# Editing an antibody Fv against a Hymenobacter fibronectin type III domain

The starting design was an antibody Fv whose heavy and light chains both lay across the target, a fibronectin type III domain-containing protein from Hymenobacter, possibly represented here by a single domain. All structures were modelled, and whether an edit strengthened, weakened or maintained binding was decided by computation, not measurement.

Target sequence: MGEPVPTEMSRTGFTVSFTTQNPGDTKVEYGKTSALGTVVANATQTTKHNIALTDLQPGTVYYVKVSSTNAVGRSESAAVPMITDTKKRATSRTRTAEDAE

Starting design: VH: DVQLQESGPSLVKPSQTLSLTCSVTGDSITRSYYSWIRKFPGNRLEYMGYVTSSGIAYYNPSLKSRISITRDTSKNQYYLDLNSVTTEDTATYYCANFAMEYWGQGTLVTVSA VL: DIVLTQSPATLSVTPGNSVSLSCRASQSVRHVLHWYQQKSHESPRLLIKYASQSESGIPSRFSGSGSGTDFTLSINSVETEDFGMYFCQQFSNNLWTFGGGTKLEIK

This is the structural model for those sequences.
Amino acid sequence: MGEPVPTEMSRTGFTVSFTTQNPGDTKVEYGKTSALGTVVANATQTTKHNIALTDLQPGTVYYVKVSSTNAVGRSESAAVPMITDTKKRATSRTRTAEDAE
Amino acid sequence: DVQLQESGPSLVKPSQTLSLTCSVTGDSITRSYYSWIRKFPGNRLEYMGYVTSSGIAYYNPSLKSRISITRDTSKNQYYLDLNSVTTEDTATYYCANFAMEYWGQGTLVTVSA
Amino acid sequence: DIVLTQSPATLSVTPGNSVSLSCRASQSVRHVLHWYQQKSHESPRLLIKYASQSESGIPSRFSGSGSGTDFTLSINSVETEDFGMYFCQQFSNNLWTFGGGTKLEIK
């Protein structure tokens, strides 16, 4: 199992991405403390795992644990801190529009 | 866009308490986490601690007996108190948001008799 | 406690040349490693987050790589505006920590 990383980081969300050696489902557990508390899952069997986390608080640390299960077994990560932006994301437009305050 | 501004004394005597204020505009301190950092002579950075959006503070263990981070949500300000200072606490003190995308300008505090 | 060791402490370079700055963690920080630049009389500026993700508005000549314990900030074709201090940083155990820094200076 590869290390989980945030991609598409924003003020209110990010995508948790990781890889597994064998196909399995996708489960992400997260929360503002190491107790986690929220689960998002996708049953699709895959080796490239992506789950978007939404409705998050800006400028905040979220602890994220990932796992993948198939017929043979389960792989899981340690909880990893991921920090949402405070900075407003620019849209995919012109450079000036993207950099405007 | 978030703006942060440190304020407080530039000179503190040994054994006294160093007290600084960070004034935040462009974001509410009840909606995200905020930090204190200091830079010593010689360019070494030390993270001092942070306060959560609900007001819980977390401190660098090396400072835990001396540090307090508090806030006043009605003023959108948060504060640093560092007790029992010595000349080794001479540094530039920065406030910053938790993700450290926005930093204050920094304020030099000298601890000297 | 996680210690971040940066090397070299000072790196002299002629503008136009490329450099690599090293950050080593005493134990795995996975991908949770960020890079900052601080020029004289300025506040730190975030360059790279999560080892390799460039912050918005950062020139493409800056890139980051690595995972676990060994991380590198690369600067292709250094420009005169790039001279200053560079810090790596990680978050674990409810605490951000910084490396000791690398000074990038003109040769």

Heavy-chain residues carry the prefix H:, light-chain residues L:, and target residues no prefix. Numbering runs sequentially along each chain rather than following an antibody scheme.

The heavy chain covered the strand from Gly59 to Val61, where H:Tyr33 made a backbone-to-backbone hydrogen bond with Gly59, and the loop from Asp85 to Lys87, which CDR-H3 lay against. H:Phe98, L:Phe91 and L:Trp96 together covered a hydrophobic patch formed by Val61, Pro81 and Ile83. The light chain also reached the target's N-terminal stretch, from Glu3 to Met9. Salt bridges joined L:Arg30 to Glu3 and L:Lys49 to Asp85.

Each variant was built on and compared with the current lead, initially the starting design.

## 1. Edits at H:Phe98, H:Glu101 and L:Tyr50

With threonine in place of H:Phe98, tryptophan in place of H:Glu101 and alanine in place of L:Tyr50, the variant ranked far worse. No reliable binding pose emerged. The edits removed aromatic rings from the hydrophobic patch and from Pro6 and Met9, along with the glutamate that hydrogen-bonded to the Thr86 and Lys87 backbone. Any of these losses could have mattered.

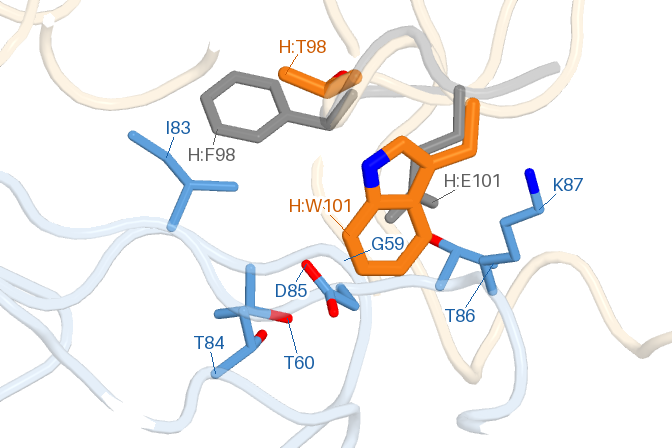
Tryptophan at H:101 and threonine at H:98, laid onto the lead's pose near Gly59, Ile83 and Asp85 to Lys87, with old side chains gray, new ones orange and target residues blue. Here and below, any dashes link polar atoms that lie close in one sampled model; the discussion ignores those that don't recur across predictions.

## 2. Edit at H:Tyr33

Tryptophan in place of H:Tyr33, in CDR-H1, was expected to give a weaker binder. The larger ring reached Val61 as well as Thr60, but the backbone bond to Gly59 disappeared. H:Ser32 and H:Phe98 also left Gly59, and H:Ser53 lost its hydrogen bond to Gln57. The extra bulk probably pushed the heavy chain away from the strand.

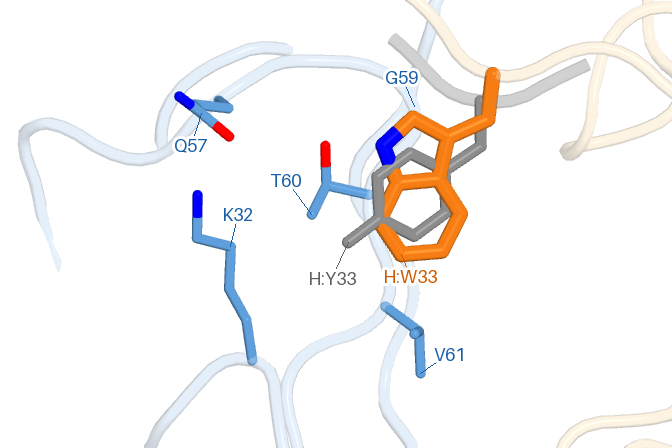
Tryptophan in place of H:Tyr33, beside Gly59, Thr60 and Val61.

## 3. Edits at H:Ser53, H:Glu101 and L:Glu55

This variant carried threonine in place of H:Ser53, valine in place of H:Glu101 and methionine in place of L:Glu55, and ranked far worse. Its placement on the target was uncertain. H:Ser53 had hydrogen-bonded to Gln57, while L:Glu55 only grazed Lys87. Valine's side chain cannot reproduce the glutamate's hydrogen bonds, a plausible cause that this combination did not isolate.

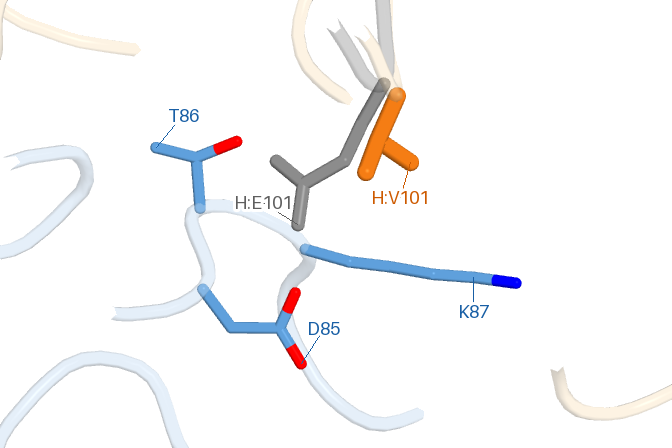
Valine in place of H:Glu101, near Asp85, Thr86 and Lys87.

## 4. Edit at L:Tyr50

Proline in place of L:Tyr50, in CDR-L2, ranked worse. The tyrosine had rested against Pro6 and Met9 and hydrogen-bonded to the Ile83 backbone, whereas proline, short and lacking a hydrogen-bond donor, kept no consistent contact. The Fv shifted, and H:Tyr33 lost its bond to Gly59. New contacts with Pro58 and Ile83 apparently did not compensate.

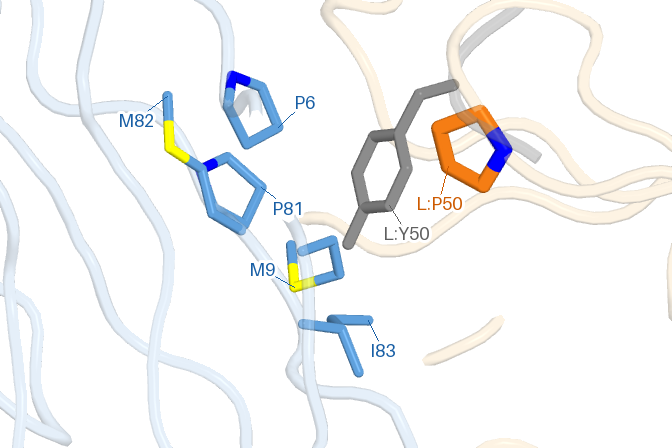
Proline in place of L:Tyr50, with Pro6, Met9 and Ile83.

## 5. Edits at H:Glu101, L:Phe91 and L:Trp96

Aspartate in place of H:Glu101, tyrosine in place of L:Phe91 and proline in place of L:Trp96 produced what was expected to be a much weaker binder. The model found no dependable pose. Aspartate keeps the charge with less reach, tyrosine adds a hydroxyl near Val61 and Pro81, and proline removes the ring that covered Ile83. Their effects could not be separated.

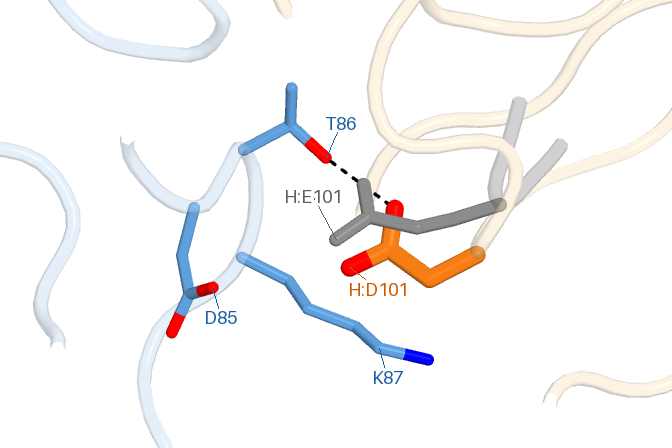
Aspartate in place of H:Glu101, beside Asp85, Thr86 and Lys87.

## 6. Edit at H:Tyr33

The variant with asparagine in place of H:Tyr33 ranked worse. The backbone bond to Gly59 survived, but neither the small amide nor H:Phe98 lay against Thr60 any longer. Together with the tryptophan result, this suggested that the position needs a side chain large enough to cover Thr60 without disturbing the backbone pairing.

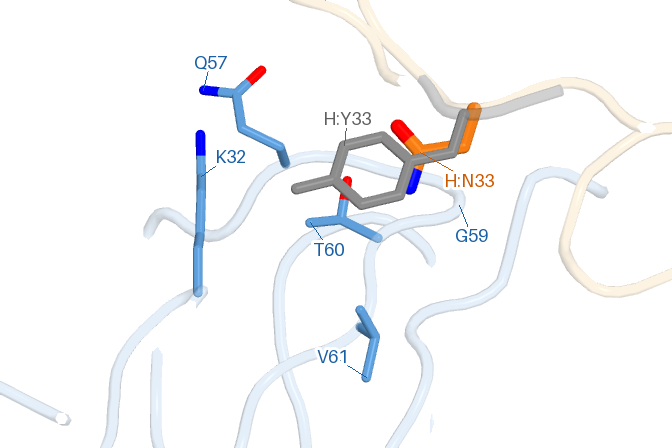
Asparagine in place of H:Tyr33, near Gly59 and Thr60.

## 7. Edits at H:Tyr33, H:Tyr102 and L:His31

Phenylalanine in place of H:Tyr33, arginine in place of H:Tyr102 and phenylalanine in place of L:His31 together ranked far worse. H:Phe33 kept the Gly59 bond and added Val61, while L:Phe31 extended the histidine's coverage of Glu3 and Val5 to Pro4, Pro6 and Val80. However, H:Arg102 and H:Glu101 no longer rested on Thr86, and L:Arg30 lost its packing with Glu3. A positive charge beside Lys87 may have been unfavorable, though no edit could be singled out.

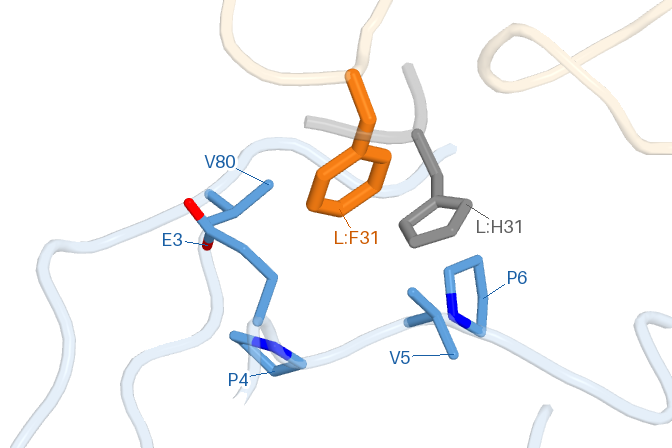
Phenylalanine in place of L:His31, with Glu3 to Pro6 and Val80.

## 8. Edits at L:Arg30, L:Tyr50 and L:Phe91

A weaker binder was expected from threonine in place of L:Arg30, asparagine in place of L:Tyr50 and tryptophan in place of L:Phe91. Threonine gave up the Glu3 salt bridge and settled against Val80 and Pro81. Asparagine only brushed Pro6, losing Met9 and the Ile83 bond. Tryptophan stayed on Val61 and Pro81 and added a hydrogen bond to Tyr63. The gains seemingly did not cover the losses.

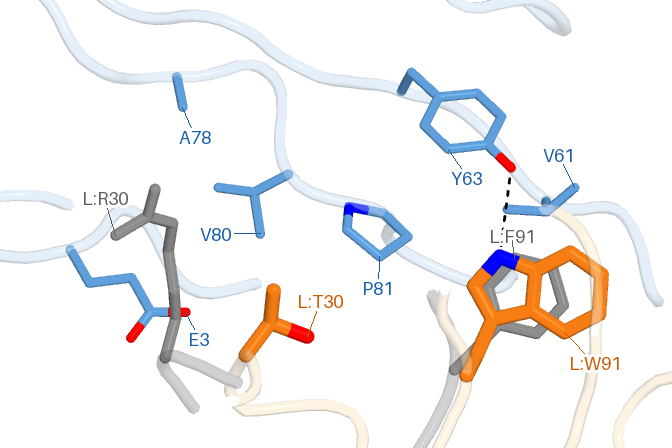
Tryptophan at L:91 and threonine at L:30, near Glu3, Val61, Tyr63, Val80 and Pro81.

## 9. Edit at L:Phe91

On its own, tryptophan in place of L:Phe91, in CDR-L3, ranked worse. It again retained Val61 and Pro81 and hydrogen-bonded to Tyr63, with no losses elsewhere, so the contacts did not explain the result. The larger ring may simply have fitted the patch less comfortably.

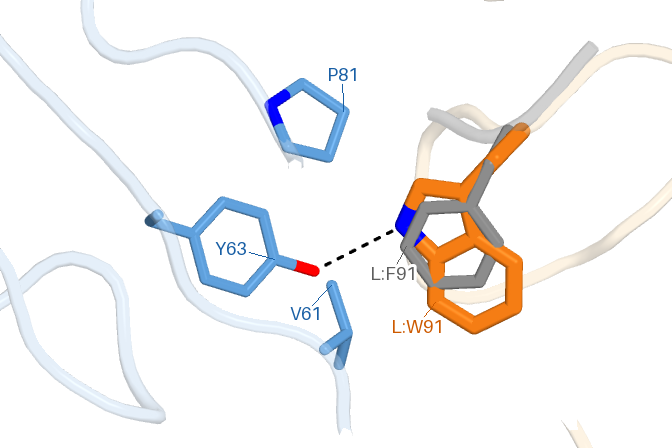
Tryptophan in place of L:Phe91, among Val61, Tyr63 and Pro81.

## 10. Edits at L:Val32, L:Ser56 and L:Phe91

Combining glutamate in place of L:Val32, tryptophan in place of L:Ser56 and isoleucine in place of L:Phe91 gave a variant that ranked far worse. Glutamate barely reached Pro81, where valine had packed, and isoleucine exchanged Val61 and Pro81 for Ile83. L:Asn94 lost its hydrogen bond to Tyr63. At the periphery, Arg89 gained contact with the tryptophan and a salt bridge with L:Glu55. Uncovering Pro81 and placing a charge nearby may have outweighed those additions.

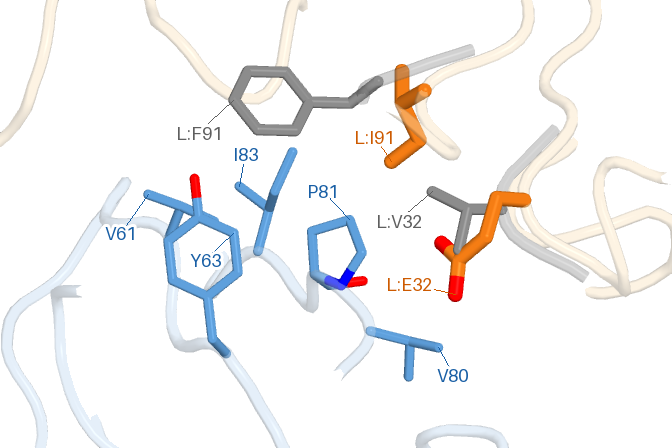
Isoleucine at L:91 and glutamate at L:32, near Val61, Val80, Pro81 and Ile83.

## 11. Edit at H:Glu101

Lysine in place of H:Glu101, in CDR-H3, was expected to make a much weaker binder. The glutamate had sat close to the like-charged Asp85, so a charge reversal might have seemed helpful. Yet lysine lost the packing along Asp85 to Lys87 and the backbone hydrogen bonds, and brought its own charge near Lys87. This loop appeared to need a hydrogen-bond acceptor with glutamate's reach, consistent with the earlier variants containing tryptophan, valine or aspartate here.

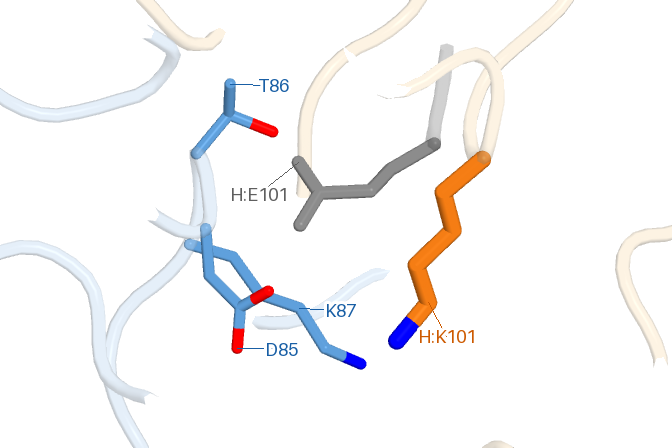
Lysine in place of H:Glu101, beside Asp85, Thr86 and Lys87.

## 12. Edit at L:Phe91

With methionine in place of L:Phe91, the design ranked far worse. The Fv could no longer be placed reliably. Methionine is hydrophobic but flexible, which suggested that Val61 and Pro81 need the flat, rigid face of a suitably sized ring.

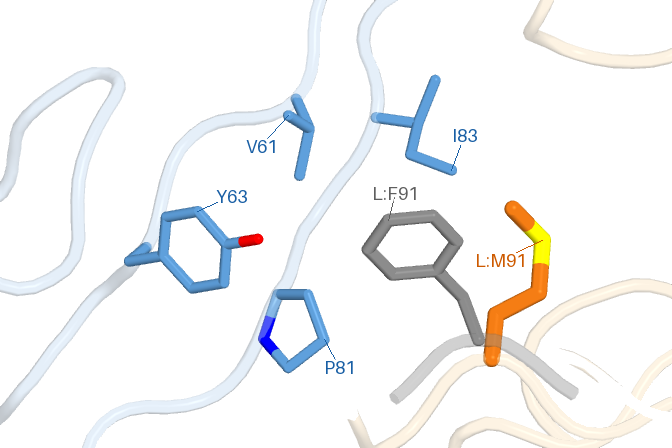
Methionine in place of L:Phe91, near Val61, Pro81 and Ile83.

## 13. Edit at L:Tyr50

Glutamine in place of L:Tyr50 ranked far worse. It only skimmed Pro6 and Met9 and made no bond to Ile83. Nearby, L:Gln53 lost its hydrogen bond to the Pro6 backbone and L:Val32 left Pro81. Like proline and asparagine, glutamine apparently could not supply tyrosine's combination of ring and hydroxyl, although the contacts did not show why it cost more than proline.

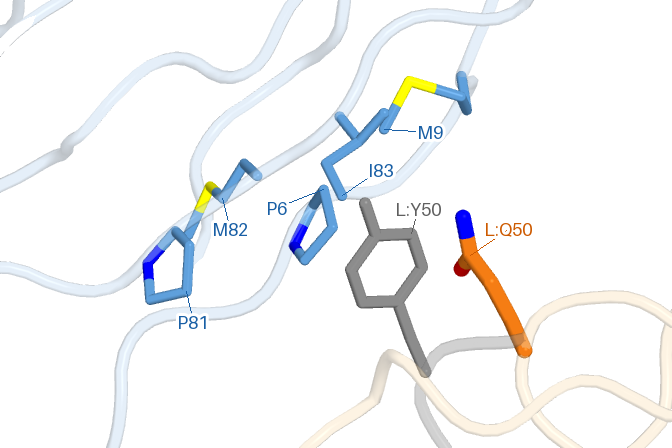
Glutamine in place of L:Tyr50, with Pro6, Met9 and Ile83.

## 14. Edit at H:Ser32

Glycine in place of H:Ser32, in CDR-H1, left the ranking essentially unchanged. Serine's packing on Gly59 gave way to faint contacts with Pro58 through Thr60. H:Phe98 lost Thr60, while H:Asp27 gained a salt bridge with Arg11. Either the serine contributed little or these changes cancelled out. The edit was not kept.

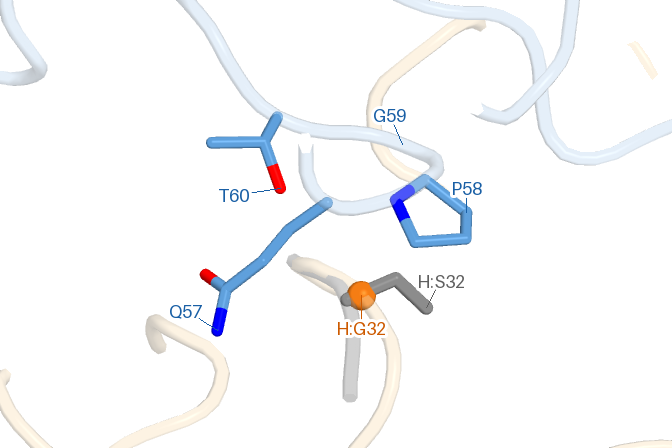
Glycine in place of H:Ser32, near Pro58, Gly59 and Thr60.

## 15. Edit at L:Phe91

The variant carrying glutamine in place of L:Phe91 was expected to be a much weaker binder. It yielded no trustworthy pose. A flexible polar amide is presumably a poor partner for the nonpolar Val61 and Pro81. The starting design was still the current lead.

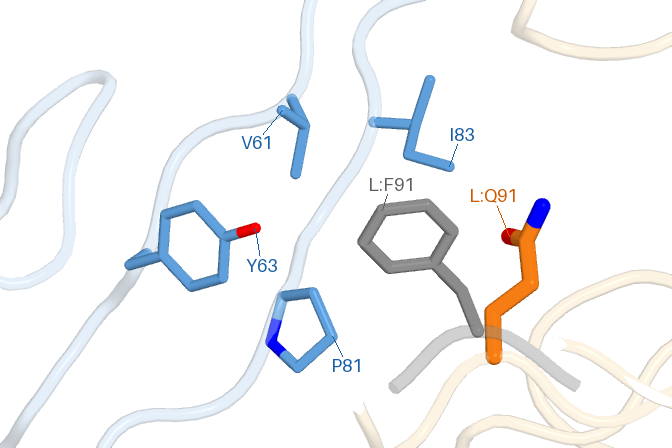
Glutamine in place of L:Phe91, near Val61, Pro81 and Ile83.

## 16. Edits at H:Arg31, H:Phe98 and L:His31

With aspartate in place of H:Arg31, isoleucine in place of H:Phe98 and tyrosine in place of L:His31, the variant ranked better and became the current lead. H:Asp31 kept the bond to Gln57, which came from its backbone. H:Ile98 held Gly59, Val61 and Ile83 but released Thr60, and L:Tyr31 covered Glu3 and Val5 as histidine had.

Elsewhere, H:Tyr33 reached Val61, H:Ser32 bonded to the Pro58 backbone and L:Glu55 paired with Arg89, while L:Val32 left Pro81. The smaller, still hydrophobic isoleucine may have let the heavy chain settle more snugly, but the gain could not be assigned to one edit.

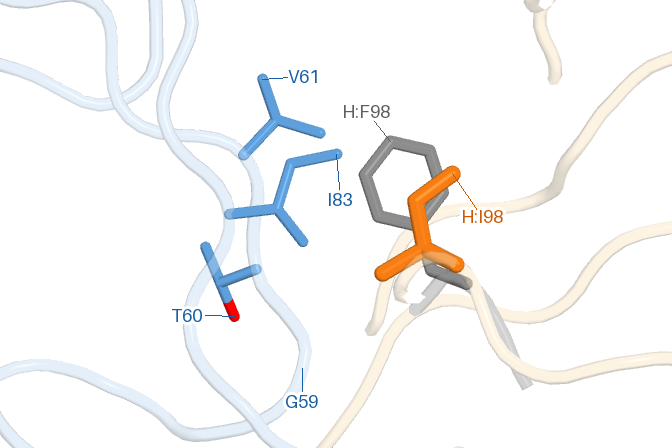
Isoleucine in place of H:Phe98, with Gly59, Thr60, Val61 and Ile83.

## 17. Edit at L:Asn94

Histidine in place of L:Asn94, in CDR-L3, was expected to give a stronger binder, and this variant became the current lead. The asparagine's hydrogen bond to Tyr63 was lost, and histidine made no lasting target contact. The new links to Pro58 and Arg89 also disappeared, as did the contact between L:Phe91 and Val61. These changes did not account for the gain, but they indicated that the Tyr63 bond was dispensable.

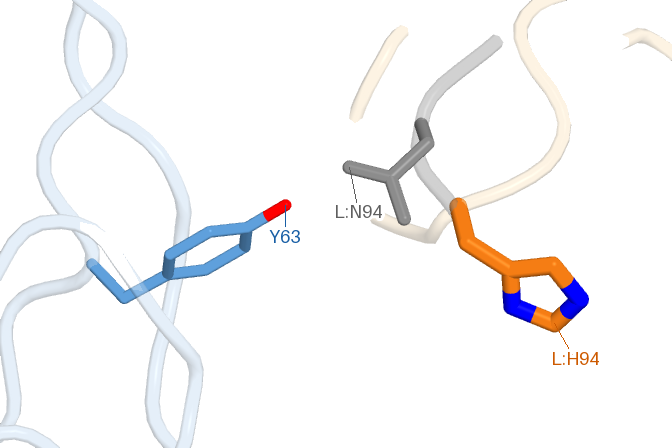
Histidine in place of L:Asn94, near Tyr63.

## 18. Edits at H:Tyr33, L:Tyr50 and L:Ser56

Leucine in place of H:Tyr33, alanine in place of L:Tyr50 and aspartate in place of L:Ser56 ranked far worse than the current lead. No convincing pose was obtained. L:Ser56 had only grazed Lys87 and Arg89, so the likelier cause was removal of the tyrosines, each of which had been costly to replace alone.

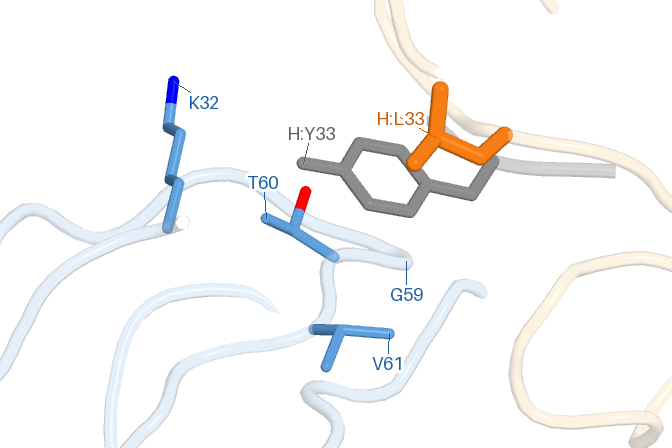
Leucine in place of H:Tyr33, laid onto the lead's pose near Gly59, Thr60 and Val61.

## The best design

Variant 17 was the best overall and ranked far better than the starting design, with a confidently predicted interface. It carried H:Asp31, H:Ile98, L:Tyr31 and L:His94.

Final design: VH: DVQLQESGPSLVKPSQTLSLTCSVTGDSITDSYYSWIRKFPGNRLEYMGYVTSSGIAYYNPSLKSRISITRDTSKNQYYLDLNSVTTEDTATYYCANIAMEYWGQGTLVTVSA VL: DIVLTQSPATLSVTPGNSVSLSCRASQSVRYVLHWYQQKSHESPRLLIKYASQSESGIPSRFSGSGSGTDFTLSINSVETEDFGMYFCQQFSNHLWTFGGGTKLEIK

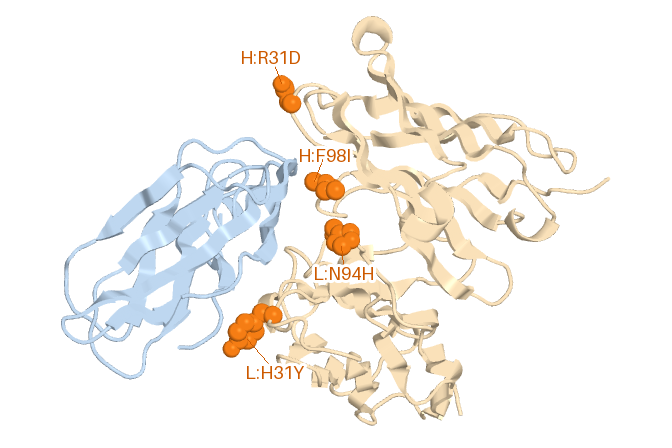
The whole final complex, with the target pale blue, the binder pale orange and side chains that differ from the start as orange spheres.

## What this target wants from a binder

The predictions favor hydrophobic cover over Val61, Pro81 and Ile83, provided in the final design by H:Ile98, L:Phe91 and L:Trp96. Phenylalanine suited L:91 best: tryptophan ranked worse, and methionine and glutamine far worse. Isoleucine at H:98 is supported only as part of a combination, as are aspartate at H:31 and tyrosine at L:31.

Around this patch, the models favor side chains that both pack and permit hydrogen bonds to the target's backbone. Tyrosine at H:33 covers Thr60 and Val61 while its main chain pairs with Gly59. Tyrosine at L:50 spans Pro6 and Met9 and bonds to Ile83. Glutamate at H:101 holds the Thr86 and Lys87 backbone despite the nearby Asp85. The salt bridges from L:Arg30 to Glu3 and from L:Lys49 to Asp85 persisted, but neither was tested alone.

The predictions argue against extra bulk or a small polar residue at H:33, losing the ring at L:50 or L:91, and a positive charge at H:101. They tolerate glycine at H:32 and favor histidine at L:94, and they give no reason to pursue a hydrogen bond to Tyr63.